Scientist: The target is a right-handed beta helix domain-containing protein from Xanthomonadales: MNKRILLTLMLSAMAPLAMADDVYIKTRDTDGLIAALYAANMSNTETTIHLAEQGLYTLIEAVDEGSNAALPVLQGKIRIEGHGAELRAYSTDRFRLVAIAPNADVTFSDLTLAESNQGAVQNRGTLHLKGVSVVDNTAGFGNAIIENFGTLRAIDSEISFNQLAASQRDAGTVVNYGELELIRTGIESNFVSRRYDSLAAASAVLNFGTVRLNGVRIRENVAQHEDAADSLGTIVNLGNGAVSAEQVELSNNDPPEAAIAL

The starting design is an 87-residue minibinder: MRRVRTLDWRDITREDVELLREEAEADGFRLNATDDPEDGTLDIFARRGREQFYFRVPLSEGLGEFSRRDPESRREFLEAILEAVRR

Co-folded model of the target and the binder:
Amino acid sequence: MNKRILLTLMLSAMAPLAMADDVYIKTRDTDGLIAALYAANMSNTETTIHLAEQGLYTLIEAVDEGSNAALPVLQGKIRIEGHGAELRAYSTDRFRLVAIAPNADVTFSDLTLAESNQGAVQNRGTLHLKGVSVVDNTAGFGNAIIENFGTLRAIDSEISFNQLAASQRDAGTVVNYGELELIRTGIESNFVSRRYDSLAAASAVLNFGTVRLNGVRIRENVAQHEDAADSLGTIVNLGNGAVSAEQVELSNNDPPEAAIAL
Amino acid sequence: MRRVRTLDWRDITREDVELLREEAEADGFRLNATDDPEDGTLDIFARRGREQFYFRVPLSEGLGEFSRRDPESRREFLEAILEAVRR
């Protein structure tokens, strides 16, 4: 009787770590989402968090003063499968939606990030956006809707209808200090207002790092200046920044210039 | 006694902003408002469909006209903001 063969098959079948790392969060269960993310941060394997199909998760406060983020600072290897769900802020307290730690490897899929009032994303690690919409966010006292210090890759995504007024810092819808790659992604209908001409403002991308664009639409973005008629752009490249692009559409942006270096 | 309350940007409350957002949404606008500490203004961003609007309300003037004691006056003020946004 070959009982070792049967035991080996049972052990192989019982070793799918992926099943142990799947978590499902019901719509509107924001506390459950936060708890799941704290647990995922403690895991040494990838955690996949599934949001409810077309679910809504309303975030009303930061989890702590240090991060000033609505979700726990993401650490480790985490996947959030949105299934068309939306994370939105609904508060007069100013906090960002998401912050990514330097050593994290995070993926968001099929998800909307909306209505933040201190920016949507601050990434210091590795972040992948797949089919993600970043819409209707404002920056409060910040200078960016998406602030990237690490590696950010967005595929089949949309950054649209975000709005900010910059008065004290160089600002943009996306501010990049690290590695940014956009593939088949739109940056559309974003608005940046700047009050003083000593600072740069970019309605789509303000870049200090490396940007790669492939199949990208940059359309209908507006940067305006209230006091003086200079130094605004759609893509503004500063310092040692570098932008490379393939198959990029630039249309109906105001001002129409593609990039301005200081 | 009729008084126009003058609000400092630091005096804007959570309730003030939430009320503005709730009433704008009832009128079919998405409305976001935040203070601008450098200028002492309330920056208001509004959207209906694809149209976007931005205007500043000086806290010494704009929200000073916003009356919480009289629902009709408050509604008229918010409607004036929304009408200005439509232009």

How does it sit?

Colleague: All structures and outcomes here are computed predictions, not binding measurements. The binder's first helix lies against target Y90 and T92. Its three strands cover target F161, Q163 and F191, while binder R30 and R47 form salt bridges with target D136. A binder loop reaches target R195.

Scientist: What do R21->K and E22->D in the first helix do?

Colleague: Predicted affinity rises, making this variant the reference. Binder K21 largely gives up arginine's contacts with target Y90 and E115, but the shorter D22 settles against Y90 and pairs with target R88. That new charge pair may outweigh the loss.

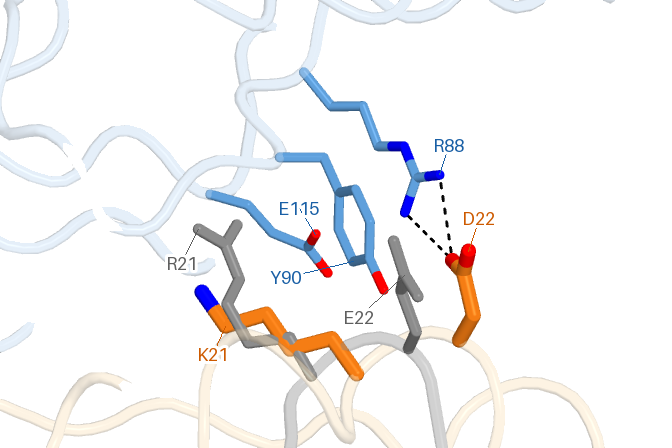
R21->K and E22->D beside target R88, Y90 and E115, with old side chains gray, new ones orange and target residues blue. Throughout, dashed lines are the polar contacts of just the one model drawn; the text goes by what most predictions agree on, which may be fewer bonds.

Scientist: What about E15->W in that helix, with R30->Y and R47->L on the strands?

Colleague: Predicted affinity falls sharply, and no reliable pose emerges. In the reference, binder R30 pairs with target E86, E115 and D136, and binder R47 also pairs with D136. Uncharged replacements probably leave this acidic patch without partners.

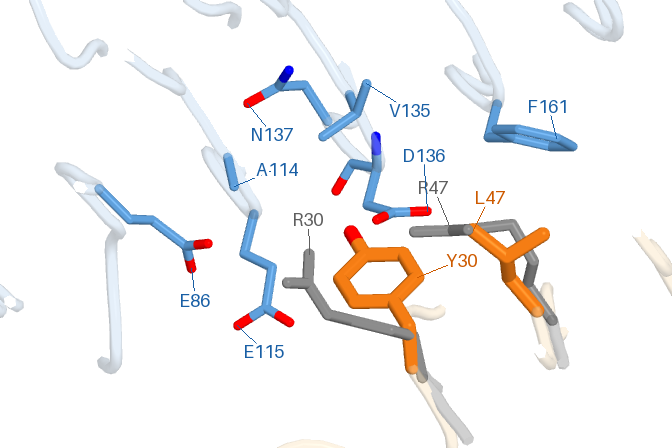
R30->Y and R47->L near target E86, E115, D136 and F161.

Scientist: And V4->P near the N-terminus, with Y54->H on the third strand?

Colleague: Predicted affinity is lower, and the binder's placement becomes uncertain. Binder Y54 rests on target F191 in the reference, whereas V4 has no stable contact. Either the smaller ring or proline's backbone constraint could matter.

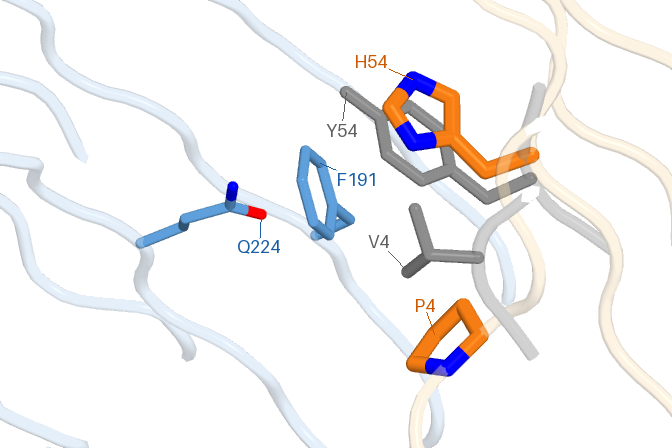
Y54->H and V4->P, with target F191 and Q224.

Scientist: How do D39->E in a loop and F45->Q, R47->W and R56->N on the strands fare?

Colleague: They give much lower predicted affinity, with no dependable pose. Tryptophan cannot replace R47's salt bridge to target D136, and glutamine lacks the ring that F45 lays against target Q163 and F191. Those losses may outweigh any relief of repulsion between binder R56 and target R195, which is also binder D39's partner.

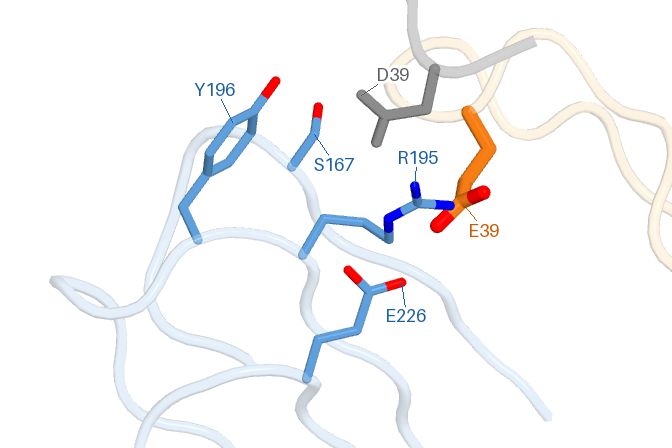
D39->E near target S167, R195, Y196 and E226.

Scientist: What happens with K21->R, E38->D and R56->Y?

Colleague: Predicted affinity falls, and the pose is unresolved. The shorter aspartate might miss E38's hydrogen bond to target Q168. Restoring arginine on the helix and removing a positive charge near target R195 both sound reasonable, so the cause stays open.

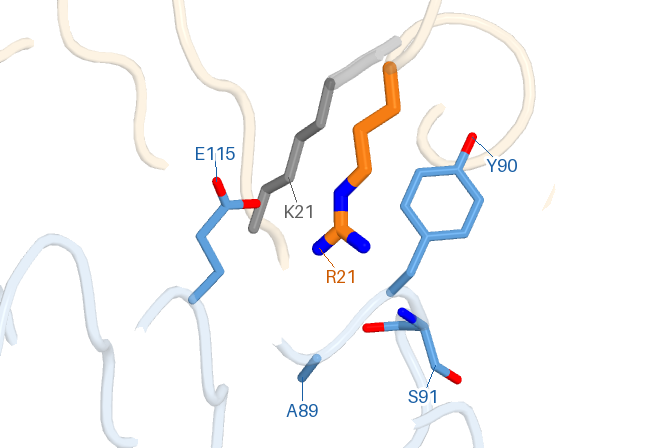
K21->R beside target Y90 and E115.

Scientist: What comes of M1->V, E18->L, A46->V and Y54->H?

Colleague: Predicted affinity is higher, and this becomes the reference. On the first helix, E18 only grazes the target, whereas L18 nestles against target Y90, S91 and T92. Nonpolar packing there is the likeliest explanation, since neither valine makes lasting contact. Binder H54 still meets target F191, so histidine is tolerated in this combination.

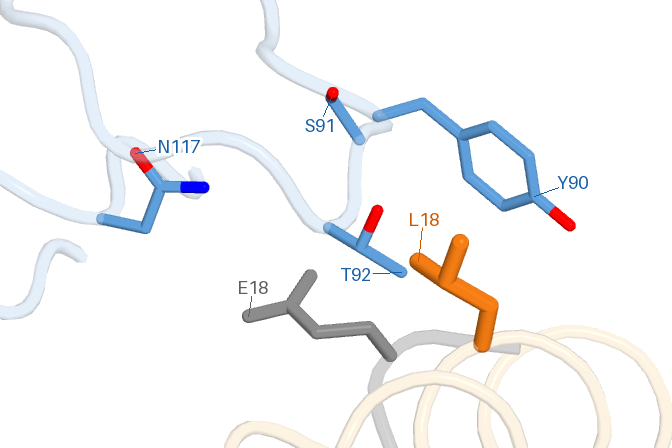
E18->L beside target Y90, S91, T92 and N117.

Scientist: How about D35->T, R50->K and H54->F, in and between the strands?

Colleague: Predicted affinity is lower, and the pose moves. Binder K50 keeps the salt bridge to target E220, and F54 stays on target F191. Binder T35 trades a salt bridge with target R94 for a hydrogen bond, while binder K21 approaches the similarly charged target R88. Either change could contribute.

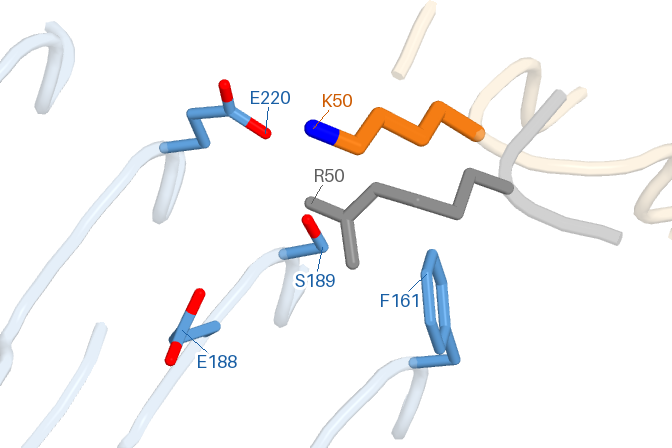
R50->K near target F161, E188 and E220.

Scientist: And K21->Y, R30->K, A33->Y and D39->W?

Colleague: Predicted affinity falls steeply, leaving no trustworthy pose. Aromatic rings remove the reference's salt bridges from binder K21 to target E115 and from binder D39 to target R195. Lysine at binder position 30 stays positive, but may not span several acids as arginine's broad tip does.

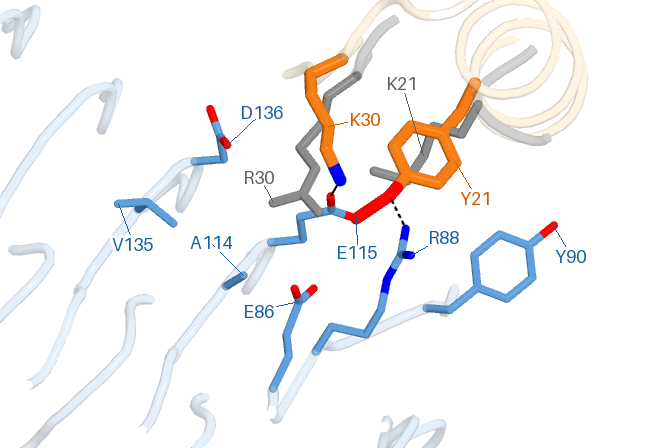
R30->K and K21->Y near target E86, Y90, E115 and D136.

Scientist: What do F45->W, R47->L and Q52->M do on the second and third strands?

Colleague: Predicted affinity is far lower. Binder W45 spreads over target T138, Q163, L164 and A165, and M52 lies against target F161 and Q163. Binder L47 still touches target F161 but loses the salt bridge to D136, suggesting that extra packing cannot replace this charge pair.

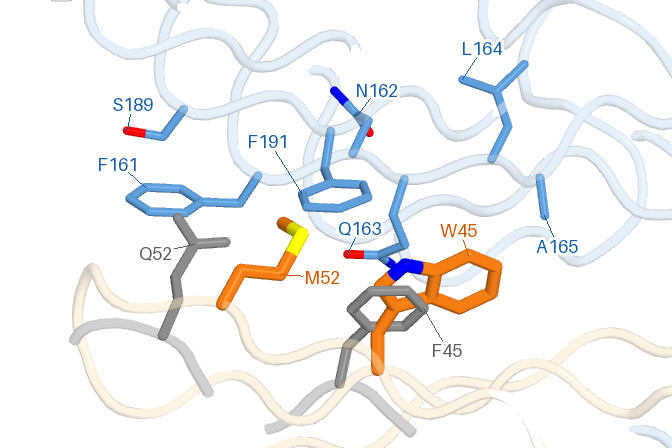
F45->W and Q52->M with target F161, Q163, A165 and F191.

Scientist: What about V4->P with T34->V on the first strand and L78->F in the second helix?

Colleague: Predicted affinity rises, and all three enter the reference. Binder T34 contacts target A165, while V34 also reaches target T138, Q163 and L164. Exchanging a hydroxyl for a methyl plausibly suits this surface. Binder N32 and Q52 also gain hydrogen bonds to target Q163. Binder P4 and F78 make no persistent target contact, though indirect effects are possible.

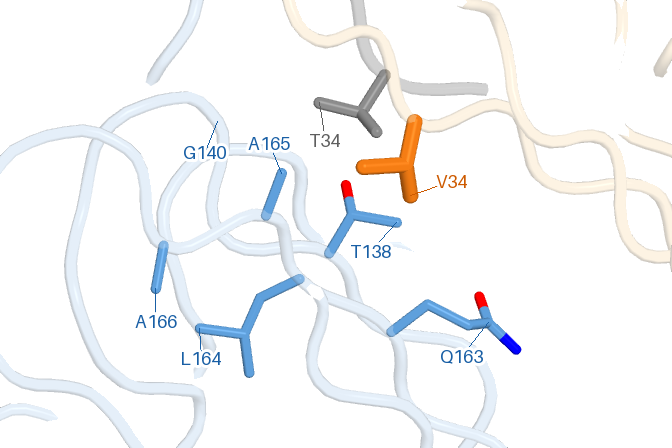
T34->V among target T138, Q163, L164 and A165.

Scientist: How do the strand substitutions N32->S and R47->N turn out?

Colleague: There is a large fall in predicted affinity. Binder S32 keeps a hydrogen bond to target Q163 but loses contact with target D136 and T138. Binder N47 offers target D136 a neutral hydrogen bond in place of a salt bridge. Both substitutions seem to loosen the hold on that aspartate.

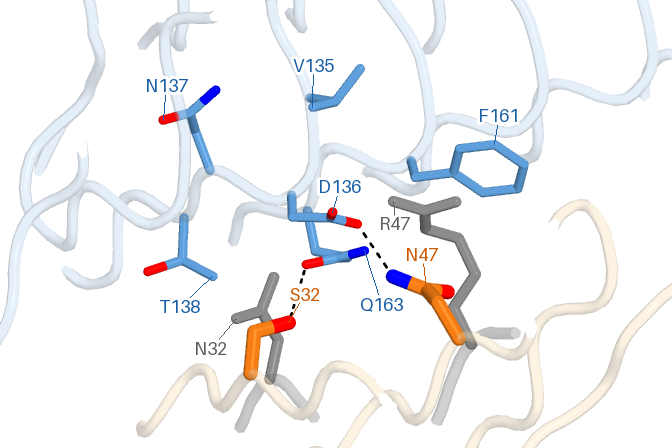
N32->S and R47->N near target D136, T138, F161 and Q163.

Scientist: And R14->S in the first helix, with Q52->H?

Colleague: Predicted affinity is much lower. Binder S14 hydrogen-bonds to target T92, and H52 adds contacts with target S189 and F191, so local contacts do not explain it. The binder repositions, however, separating its R30 from target E86 and its N32 from target Q163, which may be costly.

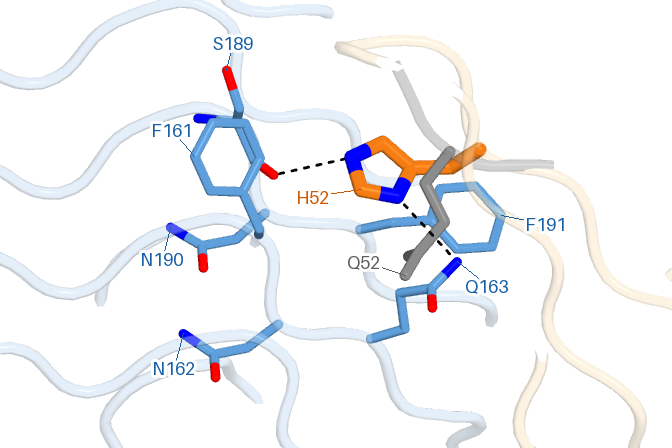
Q52->H beside target F161, Q163, S189 and F191.

Scientist: What follows from T41->N, R47->K and Q52->E on the strands?

Colleague: Predicted affinity is essentially unchanged, so the reference stays. Binder K47 preserves both the salt bridge to target D136 and the contact with F161, suggesting that positive charge matters more here than arginine itself. Binder E52 still hydrogen-bonds to target Q163, and N41, like threonine, only brushes target R195.

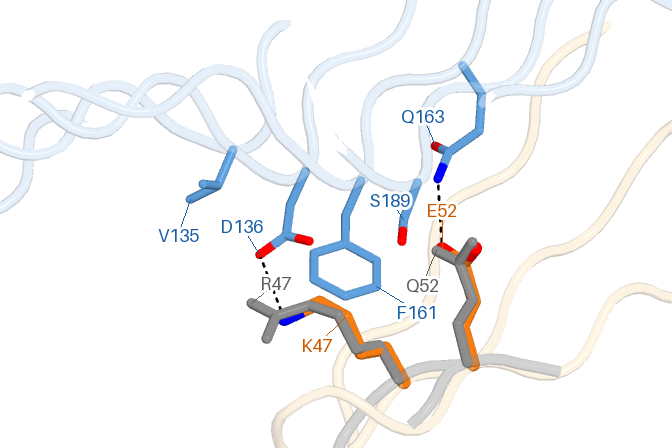
Q52->E and R47->K with target D136, F161 and Q163.

Scientist: What about W9->V in a loop, with R14->K and D35->Y?

Colleague: Predicted affinity is higher, and the variant becomes the reference. Binder R14 sits near the positive target R94, whereas K14 pairs with target D93. Binder Y35 gives up aspartate's salt bridge but hydrogen-bonds to target R94 through its own backbone, and V9 has no settled contact. The pose adjusts, bringing binder R2 onto target Q163, F191 and Q224. Better charge matching and this added contact may both help.

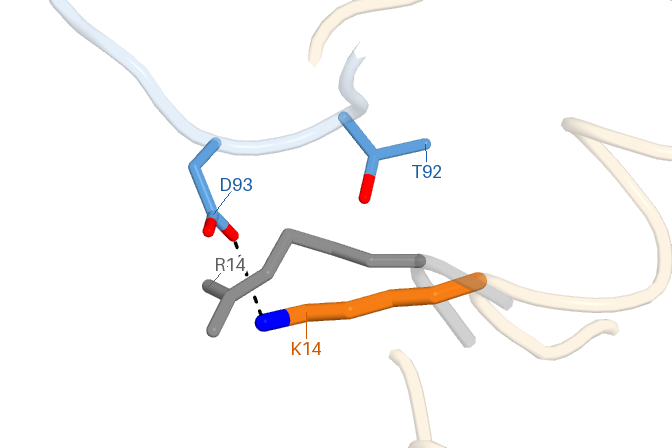
R14->K beside target T92 and D93.

Scientist: Which design is best overall?

Colleague: That variant, with predicted affinity far higher than the starting design's: VRRPRTLDVRDITKEDVLLLKDEAEADGFRLNAVYDPEDGTLDIFVRRGREQFHFRVPLSEGLGEFSRRDPESRREFFEAILEAVRR

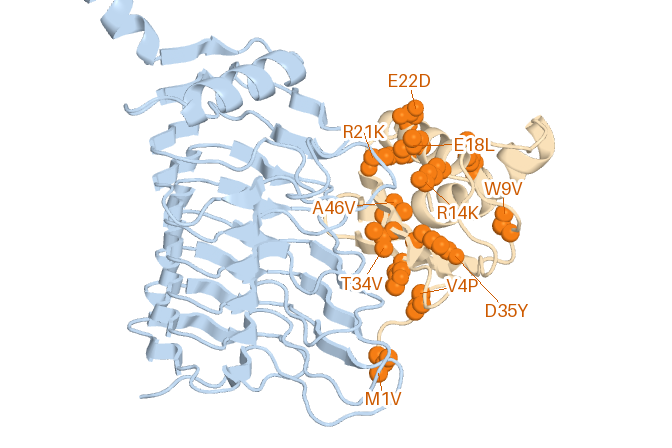
The final complex, with the target pale blue, the binder pale orange and side chains that differ from the start as orange spheres.

Scientist: So what does this target want from a binder?

Colleague: The predictions favor positive charge against target E86, E115 and D136: arginine at binder position 30, and arginine or lysine at 47. Along the first helix, they favor leucine at 18 against target Y90 through T92, a short acid at 22, and lysines at 14 and 21 facing target D93 and E115. On the strands, they favor a small nonpolar residue at 34, phenylalanine at 45, and hydrogen-bonding side chains at 32 and 52. In the loop, binder D39 complements target R195.

The predictions argue against neutralizing binder position 47, replacing its R30, shortening its N32, or trading several salt bridges for bulky rings. Every variant combines substitutions, so each single-position preference remains an inference.